Student: The target is an RCK C-terminal domain-containing protein from a Synergistaceae bacterium.

Target sequence: MILRYARYPTGSGVLSIIEKIDAEMLEVAIPERSPAVGRTIMSLGLPKGILVALIVRRGEVFVPVGATVLQAGDKVIVFATSDLMPEAVEYLGVN

Starting binder: SIKEILKIITKKLSKAAKKSSPEARKALKKVKKLLKKVEKGDDDAFEDLFKAISKLFYILYNQ

Predicted complex (target, then binder):
């Protein structure tokens, strides 16, 4: 439990853990200095097992497509297996 | 709860998939079927649901 929380940067929050499939769902705020800002979801090259499932932007919630461009201040709902979640955080530049 | 979040995700995915390919719409049908199983308490369907959602996102990301 405690080691899991220590893996995630300040500003993120664990939304759910699905122990049967070893999966986690994490809410991540995209910082202004993230290298993901201004990139499309497709260009990030996310490995299989990492999903950007929802974006919360200016009070609206939507499902991204490959052409969707990430912006600073986006809250991103990430769905991934626990072993890949640290990598997902790295791809989104929230460390 | 995770079931409620998955319902929201599936609803939003349905909207996106209707504007996409027949492949995306077929994948969405599988997601909806599996979500119904999870909602009825079939916890073993979570793995299949996760895989089906992942496939649908992969299709949508390549649009």
């Amino acid at each position: 439990m405690i080691l899991r929380y220590a893996r995630y940067p300040t500003g993120s929050g664990v939304l759910s853990i699905i122990e049967k499939i070893d999966a986690e769902m994490l809410e991540v705020a995209i910082p202004e200095r993230s290298p993901a800002v201004g990139r499309t979801i497709m260009s990030l090259g996310l490995p299989k097992g990492i999903l950007v499932a929802l974006i919360v932007r200016r009070g609206e919630v939507f499902v991204p497509v490959g052409a969707t461009v990430l912006q600073a201040g986006d809250k991103v709902i990430v769905f991934a297996t626990s072993d890949l979640m640290p990598e997902a955080v790295e791809y989104l530049g929230v460390n | 709860s995770i079931k409620e979040i998955l319902k929201i995700i599936t609803k939003k995915l349905s909207k996106a998939a209707k504007k996409s390919s027949p492949e995306a719409r077929k994948a969405l049908k599988k997601v909806k079927k599996l979500l119904k199983k999870v909602e009825k308490g079939d916890d073993d369907a979570f793995e299949d649901l996760f895989k089906a959602i992942s496939k649908l996102f992969y299709i949508l990301y390549n649009q």

All structures and changes in binding here come from prediction, not measurement. What does I53L do to the binder?

Tutor: It is predicted to be very helpful. The starting binder cannot be placed reliably on the target, whereas this mutant can, with L53 in its third helix resting against target F79. Leucine branches farther from the backbone than isoleucine, which may suit both the helix and the fit against that ring, though there are no earlier contacts to compare. The mutant becomes the parent, the best design so far, on which replacements are made.

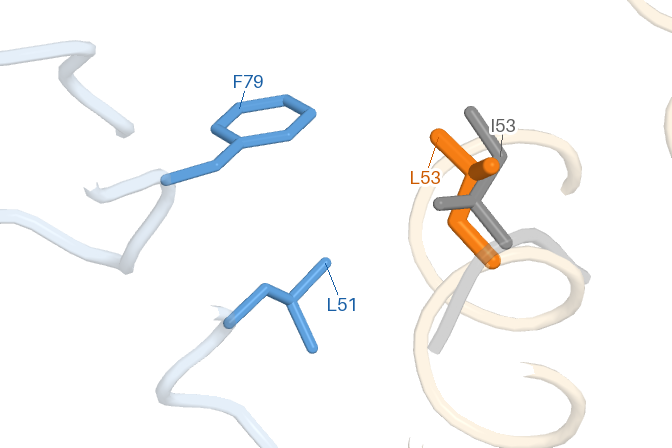
I53L beside target L51 and F79, with the old side chain in gray, the new one in orange and target residues in blue. Here and below, any dashes link polar atoms that lie close in one sampled model; the description keeps to bonds found in a majority of the models.

Student: What about F57A, one turn along that helix?

Tutor: The calculation strongly disfavors it. In the parent, F57 lies against target L51, A53 and V63, but with alanine no dependable binding arrangement emerges. A methyl group probably cannot cover the hydrophobic patch that the ring covers. The parent keeps F57.

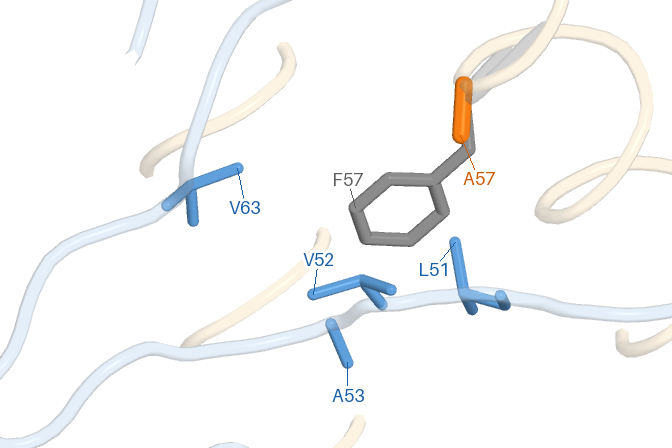
F57A with target L51, V52, A53 and V63.

Student: How do L13T and Q63E fare together?

Tutor: They are predicted to be harmful, so neither is kept. Binder L13, in the first helix, sits against target V63, which the smaller, more polar threonine only grazes. At the binder's tail, Q63 brushes target M42 and G66, and glutamate brushes only M42. Binder L6 also loses target M25. Poorer hydrophobic packing is a plausible cause, but the two replacements cannot be judged separately.

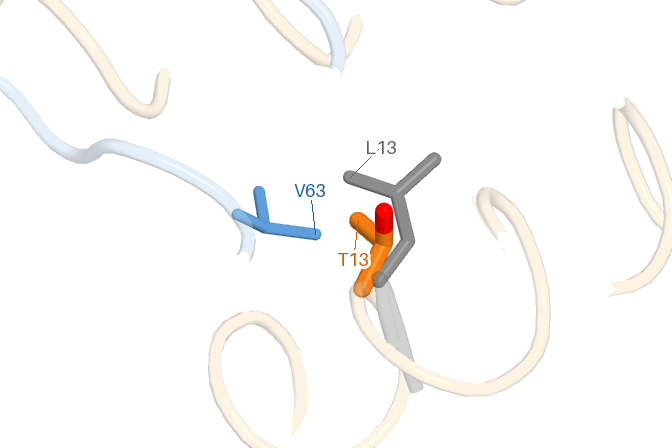
L13T next to target V63.

Student: And I2H with Y61M, at opposite ends of the binder?

Tutor: That mutant is predicted to be very harmful. The parent's I2 contacts target S16, I18 and M25. Its Y61 nestles against target I41 and L46 and hydrogen-bonds to the backbone of target V52. The mutant has no trustworthy placement and is dropped. Histidine is more polar than isoleucine, and methionine lacks tyrosine's ring and hydroxyl, so either could be responsible.

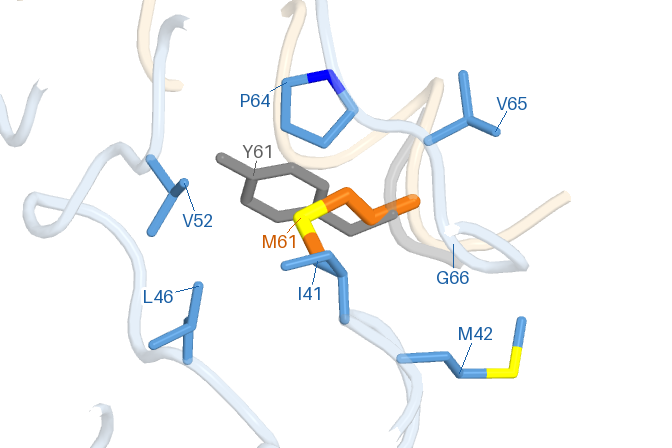
Y61M, laid onto the parent's pose, with target I41, M42, L46, V52 and P64 to G66.

Student: What happens with K12E and Y58W?

Tutor: The pair is favored by the calculation, and both enter the parent. In the first helix, K12 lies along target L54, V61 and V63 and hydrogen-bonds to the V61 backbone. Glutamate gives up that bond, but keeps the packing and adds target F62. In the third helix, W58 leans on target K48, as tyrosine does. The gain might come from wider contact at position 12 or from a larger ring against the lysine's carbon chain.

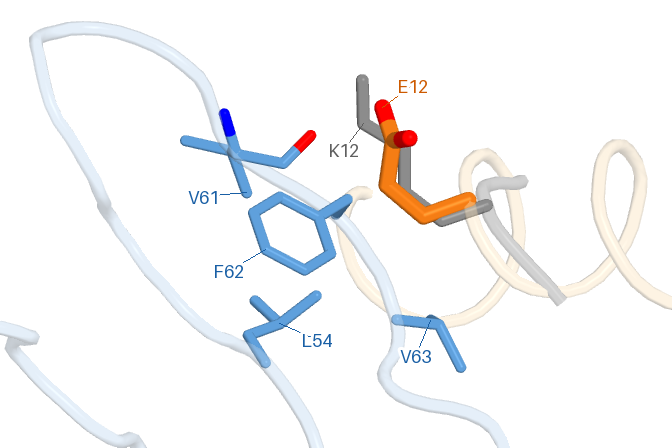
K12E alongside target L54, V61, F62 and V63.

Student: Suppose this parent receives I9T and Y61S.

Tutor: The combination is strongly disfavored and is not carried forward. Binder I9 normally meets target A53 and L54, and threonine brings a hydroxyl to that nonpolar spot. Serine at binder position 61 is probably too short to reproduce tyrosine's packing and backbone hydrogen bond. The modelled complex is too uncertain to show which loss matters more.

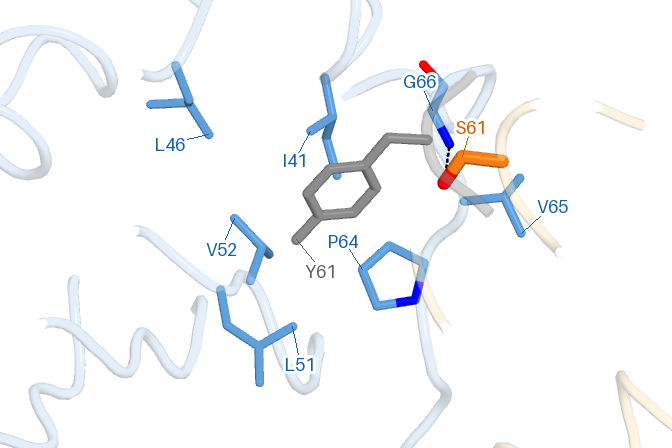
Y61S with target I41, L46, L51, V52 and P64 to G66.

Student: What comes of E12A plus E47W?

Tutor: They are predicted to be harmful, and the parent stands. Alanine at binder position 12 retains target V63 but no longer reaches L54, V61 or F62. W47, in the third helix, touches target I21 just as glutamate does, and binder F50 picks up target T81. The shrunken contact at position 12 suggests that a long side chain is useful there, even a charged one, although the tryptophan could also carry a cost.

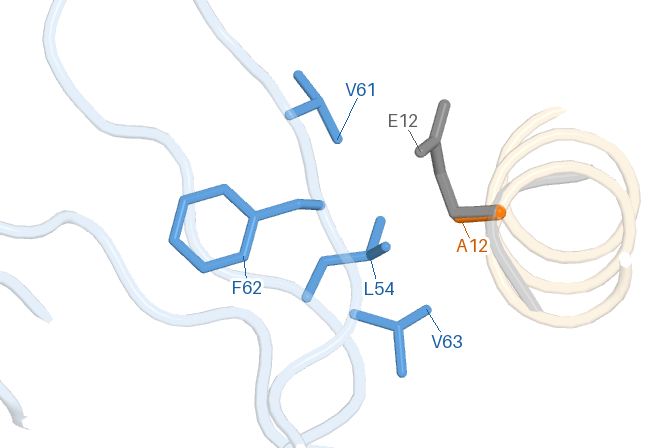
E12A with target L54, V61, F62 and V63.

Student: Does N62K alone change anything?

Tutor: It is predicted to be harmless, with no real gain. At the end of the third helix, either side chain only skims target M42, which may be why the choice matters little. The backbone of binder Q63 gains hydrogen bonds to the backbones of target G66 and A67, yet these bring no evident advantage. N62 stays.

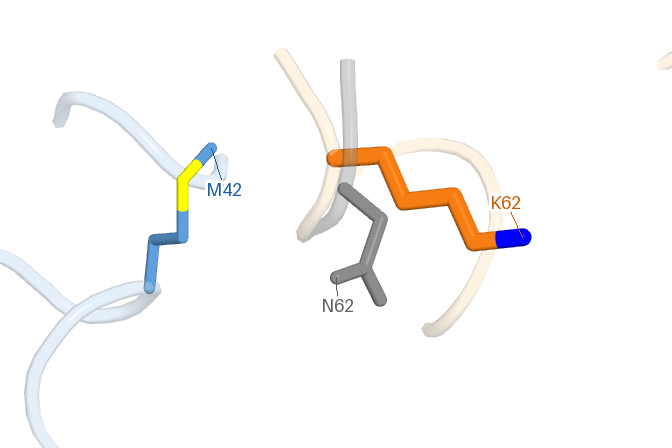
N62K near target M42.

Student: How about I9F together with F50K?

Tutor: The calculation disfavors this mutant by a wide margin. From the third helix, the parent's F50 spreads over target I21, G49, L51, F79 and A80, and lysine keeps only I21. Binder F9 holds target A53 and L54 and adds F79. Elsewhere, binder I8 and A16 gain target V61 and V63 respectively, and binder D43 forms a salt bridge with target K20, while binder I2, I5 and L6 lose target S16, L15 and M25. Putting a charge where a ring covers a hydrophobic surface seems the likeliest problem, but the bulkier F9 may also displace the first helix. Neither is kept.

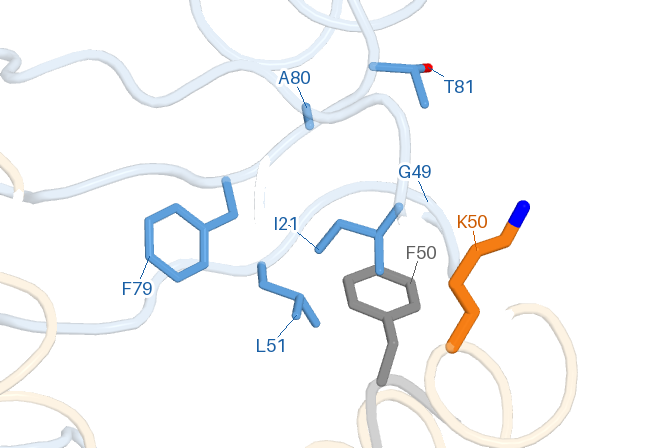
F50K among target I21, G49, L51, F79, A80 and T81.

Student: What do F46W and F57Y do, both in the third helix?

Tutor: Together they are predicted to be helpful, giving a new parent. Binder F46 contacts target I18, and the larger tryptophan extends to K20 and I21 as well. Binder Y57 preserves the ring's contacts with target L51, A53 and V63 and adds a hydrogen bond to the A53 backbone. Meanwhile binder A16 gains target V63, and binder E47 loses target I21. Both replacements build on existing packing, so either or both may account for the improvement.

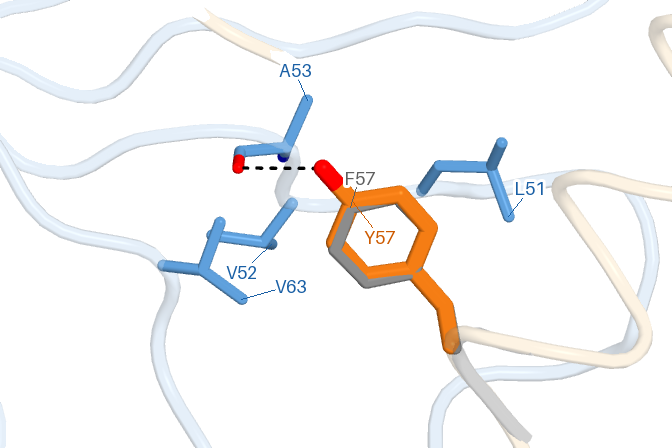
F57Y with target L51, V52, A53 and V63.

Student: And I9V with L35M?

Tutor: These come out as harmless in the prediction, leaving the parent unchanged. The shorter V9 keeps target L54 but loses A53. Position 35, in the binder's second helix, has no consistent target contact with either side chain. Binder W46 gains target F79, while binder I2 loses target I18 and binder L6 loses target M25. A somewhat smaller nonpolar residue thus appears acceptable at position 9.

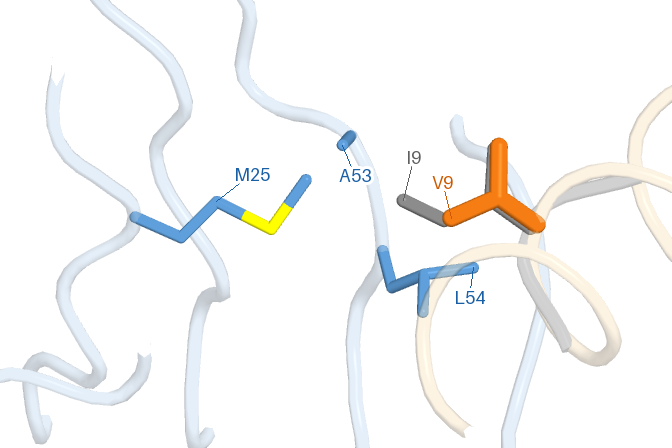
I9V near target M25, A53 and L54.

Student: What is the effect of I2V by itself?

Tutor: It is neither favored nor disfavored. Valine meets the same target residues as isoleucine, S16, I18 and M25, and adds a hydrogen bond to S16 involving backbone. Both side chains are branched and nonpolar, so the extra carbon of isoleucine seems dispensable. The parent retains I2.

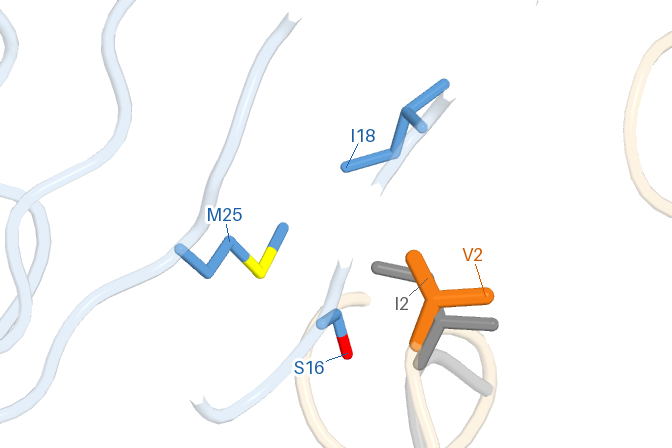
I2V with target S16, I18 and M25.

Student: What if I2V is combined with I5T?

Tutor: The combination is predicted to be harmless, though it is not adopted. V2 again preserves the packing of I2. One turn along the first helix, I5 touches target L15 and M25, whereas threonine reaches only M25. The contact with L15 apparently contributes little.

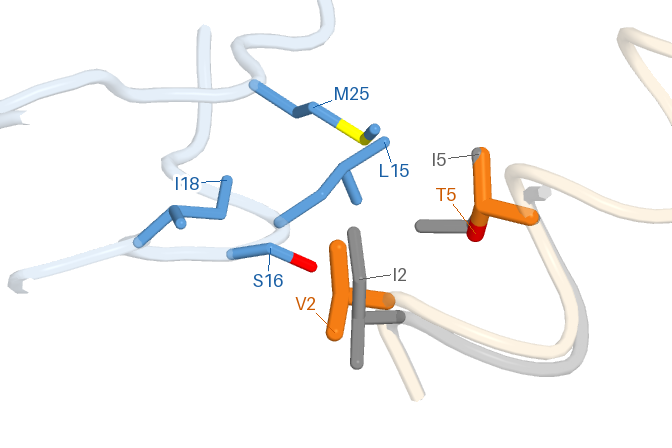
I2V and I5T beside target L15, S16, I18 and M25.

Student: And I5T paired with K55D?

Tutor: The calculation puts this mutant about level with the parent, which stays. T5 again keeps target M25 and loses L15. In the third helix, K55 has no lasting target contact, while aspartate forms a salt bridge with target K48. Binder Y61 also gains target P64. Since both mutants containing I5T are neutral, the salt bridge probably adds little, perhaps because water competes for the charges.

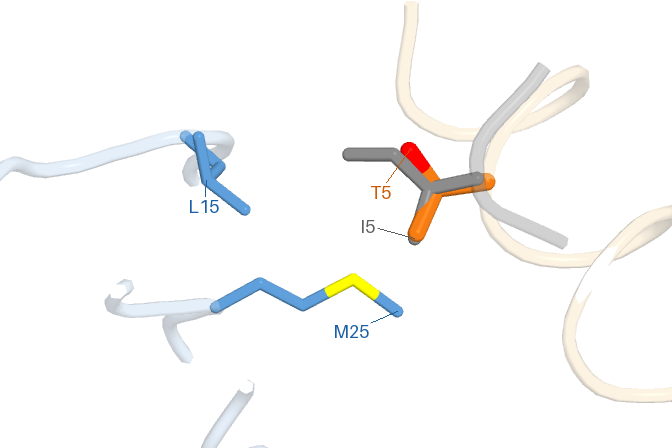
I5T next to target L15 and M25.

Student: How does the binder take L13F with Y61K?

Tutor: This pair is predicted to be very harmful and is discarded. F13 keeps target V63 and adds A53. K61 still touches target I41 and makes a main-chain hydrogen bond with target G66, but the tyrosine's contact with L46 and bond to V52 are gone. Binder E47 and Y57 gain target I21 and V52, while binder A16, W46 and F50 lose target V63, I21 and G49, respectively. Methionine, serine and lysine at position 61 all occur in strongly disfavored mutants, which points to a need for tyrosine, although each comes with a second replacement.

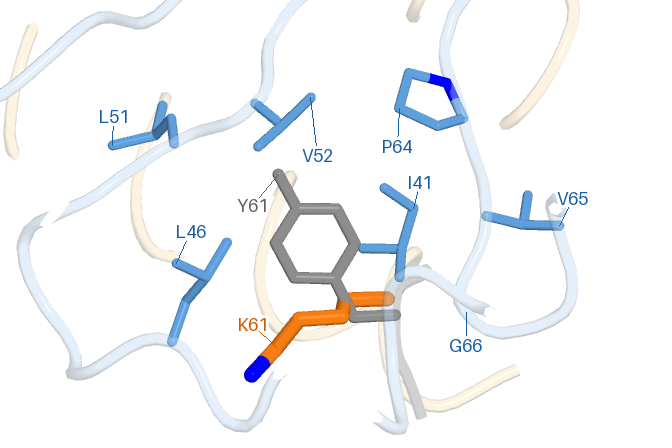
Y61K with target I41, L46, L51, V52 and P64 to G66.

Student: What about the neighboring replacement, L60V?

Tutor: It is disfavored by the calculation, so L60 remains. Both residues hydrogen-bond through their backbone to that of target G66, and valine even adds contact with target V65. However, binder E12 loses target V61, and binder A16 loses target V63. Valine branches close to the backbone and suits helices less well than leucine, so it may shift how the helices sit on the target.

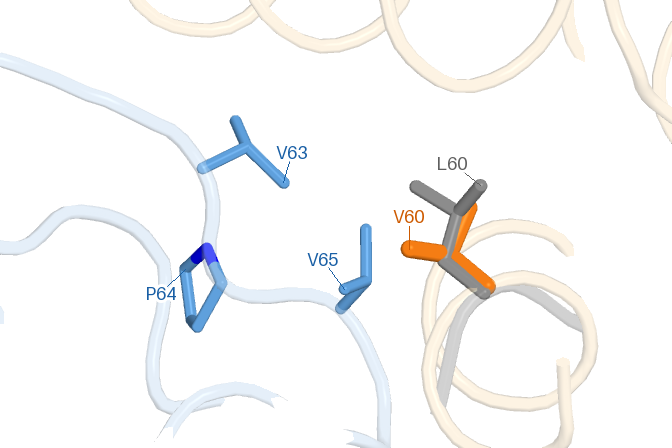
L60V beside target V63, P64 and V65.

Student: What does I2V do alongside T10V?

Tutor: The two are predicted to be harmless, with no advantage, and are not carried forward. V2 maintains contact with target S16, I18 and M25. Position 10, in the first helix, makes no persistent target contact as threonine or valine, which fits the lack of effect from exchanging a hydroxyl for a methyl group.

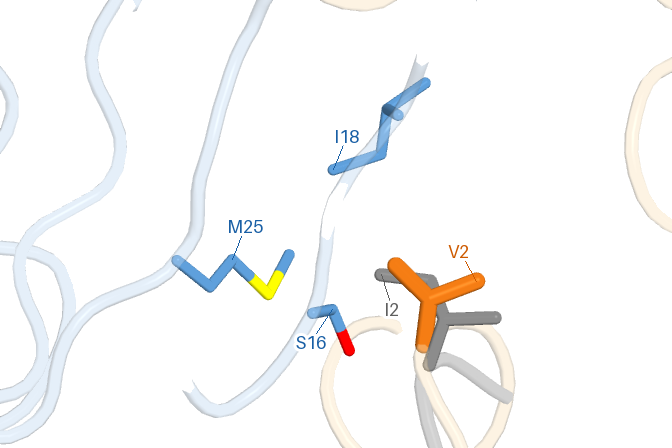
I2V, from the mutant also carrying T10V, with target S16, I18 and M25.

Student: Which design comes out best overall?

Tutor: The one carrying K12E, F46W, I53L, F57Y and Y58W. The calculation strongly favors it over the start and models its interface with confidence.

Its sequence is: SIKEILKIITKELSKAAKKSSPEARKALKKVKKLLKKVEKGDDDAWEDLFKALSKLYWILYNQ

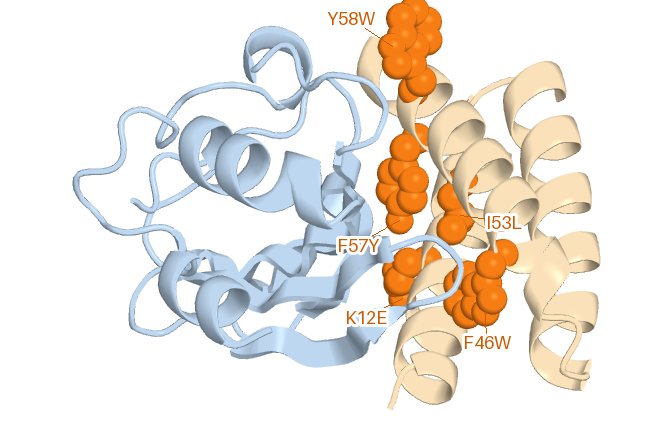
The whole final complex, with the target in pale blue, the binder in pale orange and side chains that differ from the start as orange spheres.

Student: So what does this target want from a binder?

Tutor: The predictions favor broad hydrophobic coverage of its strands and nearby loops, with hydrogen bonds to its backbone. On the binder's third helix, single replacements give the clearest evidence for leucine at 53, against target F79, and an aromatic ring at 57, over target L51, A53 and V63. Paired replacements suggest tyrosine at 57 and 61, bonding to target A53 and V52 respectively, along with phenylalanine at 50 and tryptophan at 46. Leucine is preferred to valine at 60.

On the first helix, the predictions lean toward a long side chain such as glutamate at 12 and nonpolar residues at 2, 9 and 13. Valine is tolerated at 2 and 9, as is threonine at 5.

They argue against trading the rings at binder positions 50, 57 and 61 for small, flexible or charged side chains. An added salt bridge or hydrogen bond does not by itself ensure better predicted binding, and the favored designs all keep the aromatic packing intact.